# Shaping a nanobody against a nuclear transport factor 2 family protein

The target was a nuclear transport factor 2 family protein from Alphaproteobacteria.

Target sequence: MKLAALALAALLALPGAVQAQQLLESYTAYLSAHDHYNSRGVRLTAYWQVIRQDRANFHRFGTGDPQDEWDRFFGSMQNRAVMEQMILNGTVEPGVASYIVNNEVMVQVDVYGYGNQISYVNVTAY

Starting nanobody, numbered sequentially along the chain: QVQLVESGGGLVQAGGSLRLSCAASRRGGSIASMAWFRQAPGKEREFVAKIILLLGITTYGDSVKGRFTISRDNAEYLVYLQMDSLKPEDTAVYYCAARVFRERLPPGESYKYWGQGTQVTVSS

Here is the predicted structure of the unmutated complex.
Amino acid sequence: MKLAALALAALLALPGAVQAQQLLESYTAYLSAHDHYNSRGVRLTAYWQVIRQDRANFHRFGTGDPQDEWDRFFGSMQNRAVMEQMILNGTVEPGVASYIVNNEVMVQVDVYGYGNQISYVNVTAY
Amino acid sequence: QVQLVESGGGLVQAGGSLRLSCAASRRGGSIASMAWFRQAPGKEREFVAKIILLLGITTYGDSVKGRFTISRDNAEYLVYLQMDSLKPEDTAVYYCAARVFRERLPPGESYKYWGQGTQVTVSS
């Protein structure tokens, strides 16, 4: 029976997380002046906070910028918190990180993972 | 489609300088960033330098900081890598890479378009 041998060989490969990873979402966002303050008016000093605030402004507060694209994940507050941690732990270069904190800038955010499970994000400035 | 052509490679003595060029075609959209990578025989490809073309922001690999400078020609899609204080360990094939505005890339990839590479050899 070929099925038993196939199941043993194919299913003992790696867990699905790494080999099943896909680009789940890609959006561009304009990080405008108001994305640099939280909802209480406090100036944000970390680039991951600015990027998270943009999604809160877009999805929750209805104050997104005209250039902001929709995304399928970050209407959820829990997903915004996950994104923030992934960006915090990511590899954005110090020059780009400083530019994001101090300037209005267009970014692209790429979301990778499996199905609805976010594994990591990449941020690219323009 | 973006086509990338590297030039300027060659043989140079340790302590010398060399300037690489990468010319990019404008087919298929606006190029957002360009980068240099290198690969020595038997080693993994290594990031060297990157420039975000619109913003002018540059980033360097740790092994080349202070010795290499990436720059652009403002009038064209032309990027340079000025390599100073060259060492034998800088010997590699140098590749130019590009990313287009709104490029959607698979996991683990940062650049879609790659040149054929140019050899740099630094003699002792």

Every structure and effect on binding described here came from computational prediction, not from measurement.

## CDR3 and the target's strands

The first step made three substitutions in the nanobody's CDR3: R to K at position 102, P to F at 107 and G to A at 108. Together they were predicted to diminish binding sharply. The binder's R102 had rested against target T28, with a salt bridge to E69 and a backbone hydrogen bond to Q108. Its P107 had nestled against target Q21, Q22 and Y112, while G108 grazed target Y120. The variant could not be placed reliably, and no single substitution could be blamed.

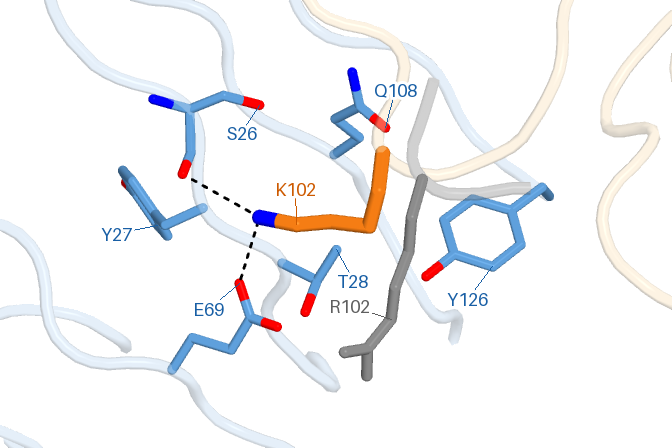
R to K at position 102 near target T28, E69 and Q108, with the old side chain in gray, the new one in orange and target residues in blue. In every panel, a dashed line is a polar contact in that particular model; the text goes by what most predictions agree on, which may be fewer bonds.

Back on the starting design, the next step changed R to P at position 104 and L to Q at 105. This was a far poorer predicted binder. The nanobody's R104 had lain against target L23 and S26, and its L105 had made a backbone hydrogen bond to target Y112. No dependable pose emerged. Proline restricts the backbone and lacks an amide hydrogen, so it may have disrupted the pairing with the target strand, though it was not tested alone.

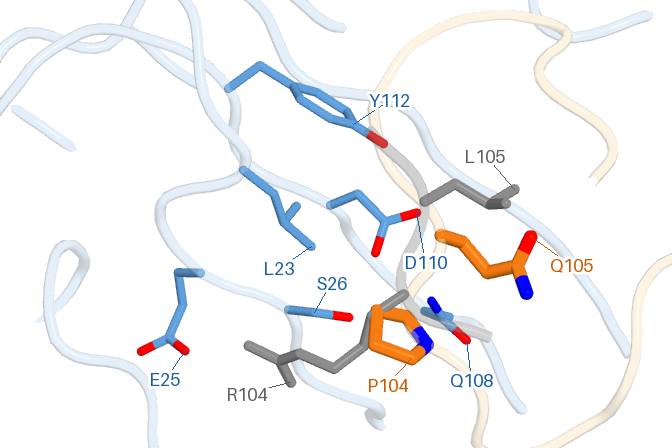
R to P at position 104 and L to Q at 105, overlaid on the earlier pose beside target L23, S26 and Y112.

## Around target E93, Q108 and Y126

Changing T to I at position 59, in CDR2, gave a nanobody predicted to bind far worse than the start. Its T59 had sat against E93 in a target loop, and the variant had no convincing placement. Isoleucine replaces threonine's hydroxyl with a larger, nonpolar group, which may have been a poor neighbor for a charged carboxylate.

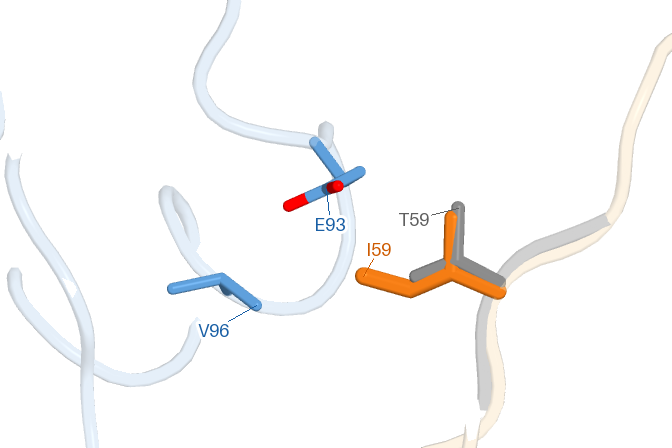
T to I at position 59, overlaid on the earlier pose with target E93 and V96.

Next came R to P at position 102 and L to Y at 105, a pair predicted to boost binding. The binder's P102 only brushed target T28 and Q108, giving up arginine's salt bridge and backbone hydrogen bond, while Y105 kept the backbone bond to target Y112. The nanobody shifted, bringing its F101 against target T28 and Q108 and letting its R99 hydrogen-bond to target Y126. Proline may have stiffened the loop in a useful shape, but this step did not separate the two substitutions. Both were carried forward.

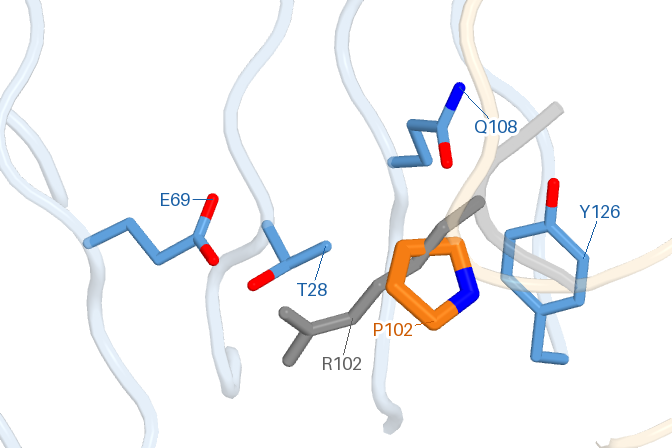
R to P at position 102, with target T28, E69, Q108 and Y126.

On that background, R to T at position 99 and P to L at 102 were predicted to diminish binding greatly. The binder's R99 had formed a salt bridge with target D110 and hydrogen bonds with T124 and Y126, whereas P102 had made only light contact. The new pose was too uncertain to interpret. Threonine lacks arginine's reach and charge, and leucine lacks proline's rigidity, so either loss could have mattered.

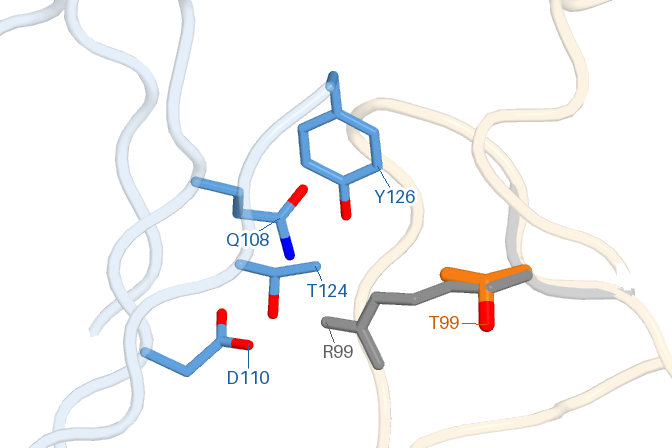
R to T at position 99, overlaid on the earlier pose near target D110, T124 and Y126.

Another step tried Y to H at position 105 with P to E at 106. The result was predicted to bind much worse than the best design so far. In place of the backbone bond to target Y112, H105 hydrogen-bonded to target Q108 and T124, suggesting that the loop had slipped along the sheet. The binder's P106 had skimmed target Y112, but E106 found no lasting partner. Its R99 also lost the links to target D110 and Y126, and its T59 left target E93.

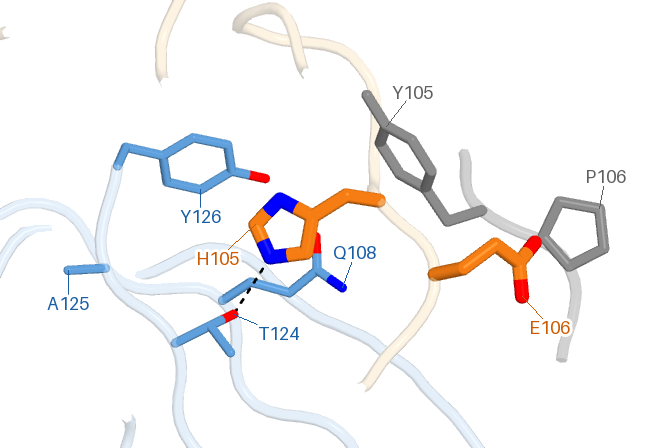
Y to H at position 105 and P to E at 106 near target Q108, T124 and Y126, with the old binder overlaid on the new pose.

## CDR2 and the target's loop and helix

Three CDR2 substitutions came together: I to V at position 52, L to I at 55 and I to T at 57. They produced a better predicted binder. As the pose shifted, position 52 moved from target A125 to E93. The old L55 had touched target Y99 and Y126, while I55 settled against G95 and the helix residues V96 and Y99. Position 57 traded packing against target Y99 for a hydrogen bond to the target backbone at P94.

Nearby, binder L54 moved from target Y126 to Y99 and A125, binder S30 replaced A32 against Y126, and binder T59 left E93. A plausible reading is that nonpolar side chains suited the helix while threonine's hydroxyl suited the exposed loop backbone. All three substitutions were kept, their individual contributions unknown.

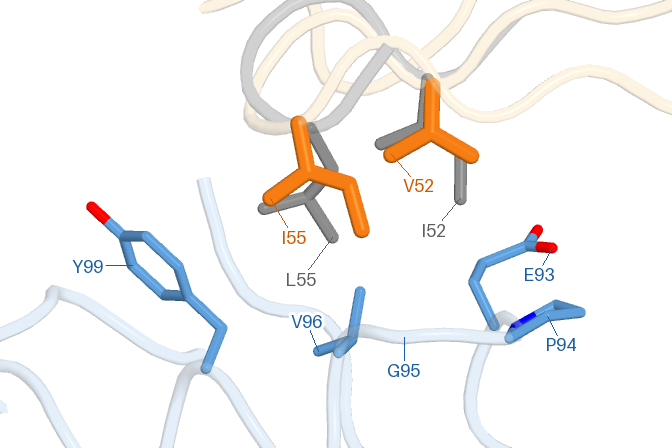
L to I at position 55 and I to V at 52 beside target E93, G95, V96 and Y99, with the old binder overlaid on the new pose.

The following step combined K to Q at position 50, F to S at 101 and E to S at 103. It was predicted to diminish binding severely. The binder's K50 had formed a salt bridge with target E93, and its E103 a backbone hydrogen bond with target Q108. Neither replacement held a stable contact. The ring of F101 had covered target Q108, T124 and Y126, whereas the small serine just reached N122 and T124.

The nanobody moved, picking up other contacts with target E93 but losing those of R104 with target L23 and Y105 with target Y112. Removing the ring may have helped unseat CDR3, although it was not the only change.

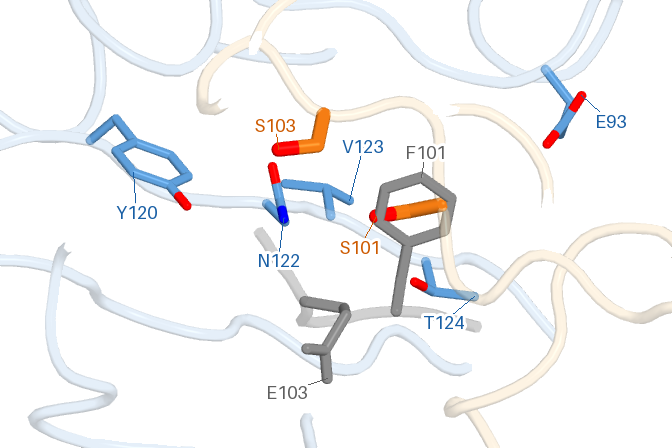
F to S at position 101 and E to S at 103 near target Y120, N122 and T124, with the old binder overlaid on the new pose.

## The patch around target Y112

The best design so far then received S to R at position 30, Y to L at 105 and S to L at 110. This variant was predicted to bind far worse. Like their predecessors, binder R30 lay against target Y126, L105 made a backbone bond to target Y112, and L110 had no persistent contact. The nanobody even gained interactions, including a salt bridge from its R99 to target D110, so the contacts did not explain the drop.

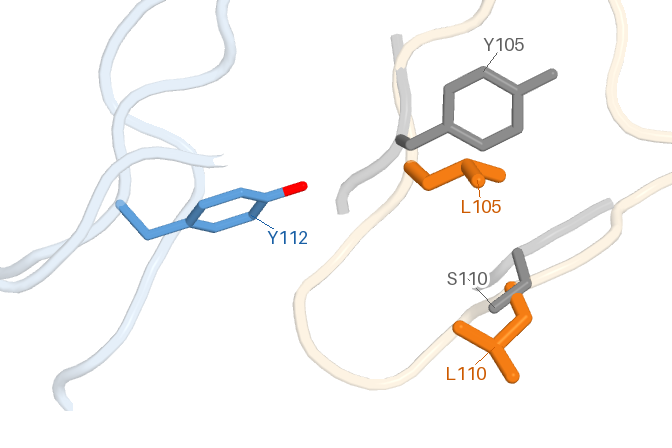
Y to L at position 105 and S to L at 110, with target Y112.

A single substitution, P to L at position 107, made a much poorer predicted binder. Proline had fitted against target Q21, Q22 and Y112, and leucine kept Q21 and Y112 but lost Q22. The compact, rigid ring may have both filled this spot and shaped the loop, which would also fit the earlier result with phenylalanine here.

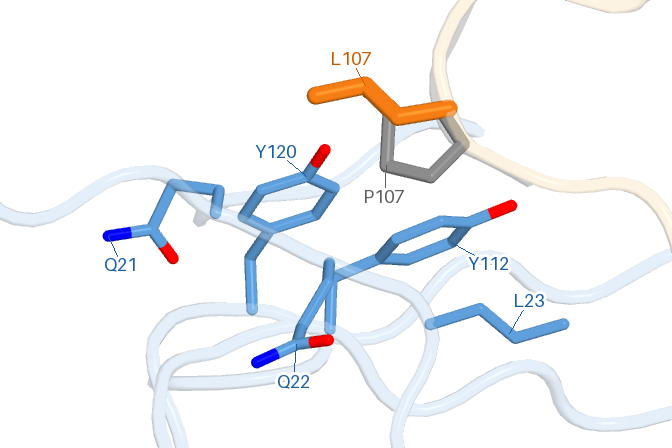
P to L at position 107, with target Q21, Q22 and Y112.

Tried alone, Y to L at position 105 was predicted to diminish binding steeply. The backbone bond to target Y112 survived. Binder L54 replaced S30 against target Y126, and binder R99 gained the salt bridge to target D110. These contacts offered no clear cause, but the reversal showed that tyrosine mattered in this background. Its loss could have been enough to account for the earlier result with positions 30 and 110.

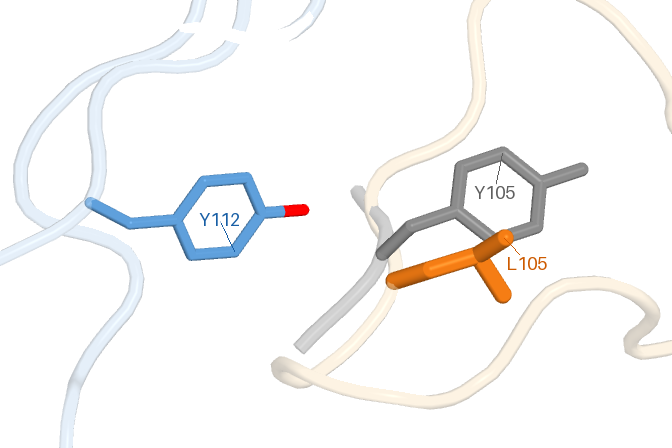
Y to L at position 105, beside target Y112.

## Across the site, from target Y99 to L23

In CDR2, changing I to K at position 55 yielded a far poorer predicted binder. Isoleucine had covered target G95, V96 and Y99, and with lysine there was no trustworthy pose. This largely nonpolar patch probably offered little compensation for burying a charge. Leucine and isoleucine, both hydrophobic, had each been accommodated against target Y99.

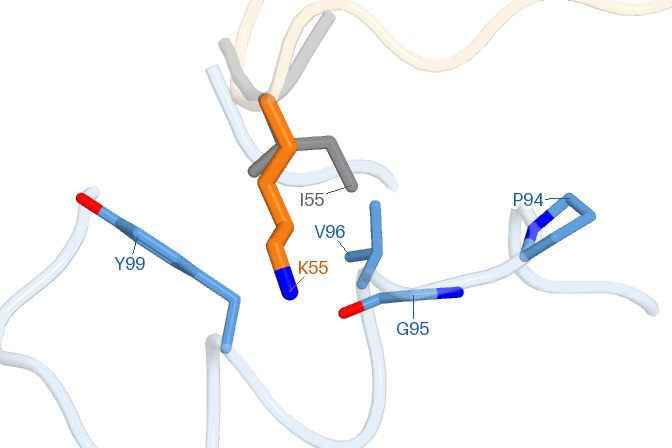
I to K at position 55, overlaid on the earlier pose with target G95, V96 and Y99.

With Y to F at position 105, the nanobody was predicted to bind much worse. Only a hydroxyl was removed, yet F105 lost the backbone bond to target Y112 and made just glancing contact with target L23 and Y112. Since leucine had also fallen short, as had histidine in a paired change, the position appeared to favor tyrosine specifically. The contacts did not reveal what the hydroxyl contributed.

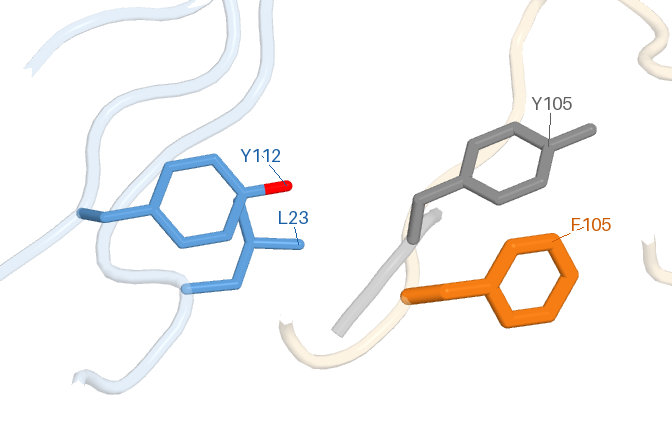
Y to F at position 105, with target L23 and Y112.

Pairing L to A at position 54 with R to K at 104 was predicted to diminish binding heavily. The binder's L54 had leaned on target Y99 and A125, and its R104 on target L23. The variant's position on the target was uncertain. Alanine removes most of leucine's nonpolar surface, while lysine keeps arginine's charge but not its flat guanidinium group, so packing could have suffered at either site.

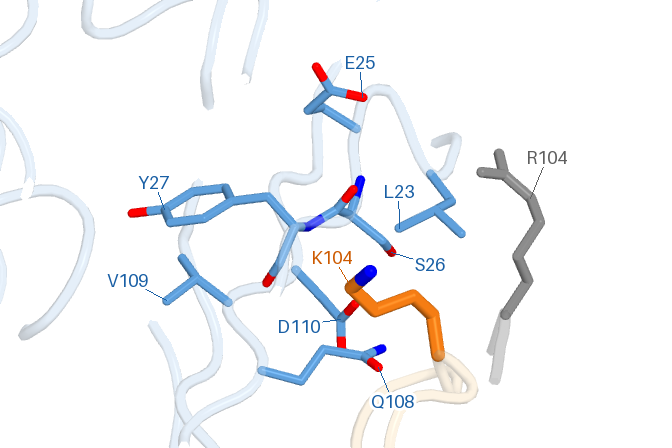
R to K at position 104, overlaid on the earlier pose near target L23, E25, S26 and D110.

## The neighbors of target E93

Changing K to T at position 50 gave a design predicted to bind better, and the substitution was kept. Lysine's salt bridge to target E93 disappeared, and threonine made no lasting contact of its own. Instead, E93 gained a salt bridge from binder R99 and a hydrogen bond from binder S33, while binder T57 settled against target P94. The shorter side chain seemingly made room for a more favorable set of partners. Glutamine here had also been accompanied by the S33 bond, but any benefit may have been masked by the two CDR3 serines introduced with it.

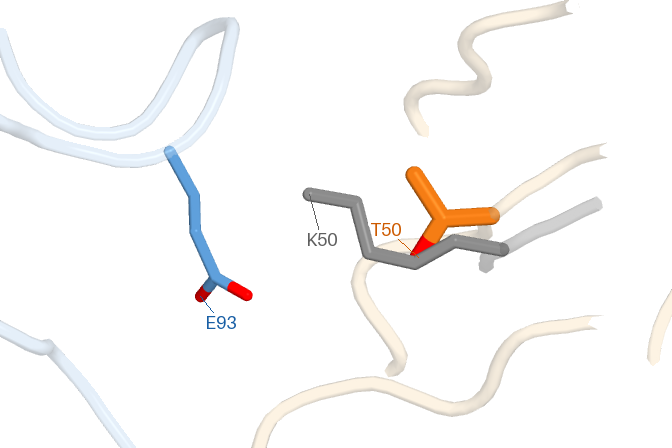
K to T at position 50, beside target E93.

## What this target wants from a binder

That design was the best overall, a far better predicted binder than the start, with a confidently modelled interface. It carried K to T at position 50, I to V at 52, L to I at 55, I to T at 57, R to P at 102 and L to Y at 105.

Final nanobody: QVQLVESGGGLVQAGGSLRLSCAASRRGGSIASMAWFRQAPGKEREFVATIVLLIGTTTYGDSVKGRFTISRDNAEYLVYLQMDSLKPEDTAVYYCAARVFPERYPPGESYKYWGQGTQVTVSS

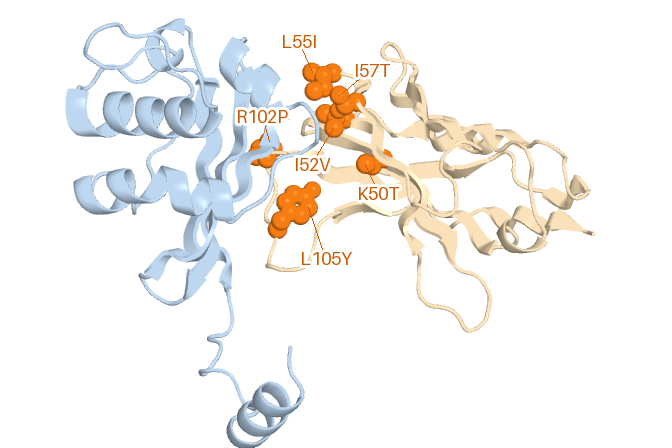
The whole final complex, with the target in pale blue, the binder in pale orange and side chains that differ from the start as orange spheres.

Around the target's helix at V96 and Y99, the predictions favored branched hydrophobic side chains at binder positions 54 and 55. At the adjoining loop, they favored smaller residues: V52 against target E93, T57 hydrogen-bonded to the target backbone at P94, and a short T50, with binder S33 and R99 serving as E93's polar partners.

Along the target's strands, the favored CDR3 made backbone hydrogen bonds from E103 and Y105 to target Q108 and Y112. It laid the aromatic F101 across target Q108, T124 and Y126, and R104 against target L23, with prolines at 102 and 107. Single substitutions gave the firmest support here to Y105 and P107.

The predictions argued against lysine at binder position 55, isoleucine at 59, leucine or phenylalanine at 105 and leucine at 107. Shrinking positions 54, 99 or 101 also fared badly, though only tested alongside other changes. Salt bridges alone were a poor guide, since two of the steps predicted to boost binding each removed one.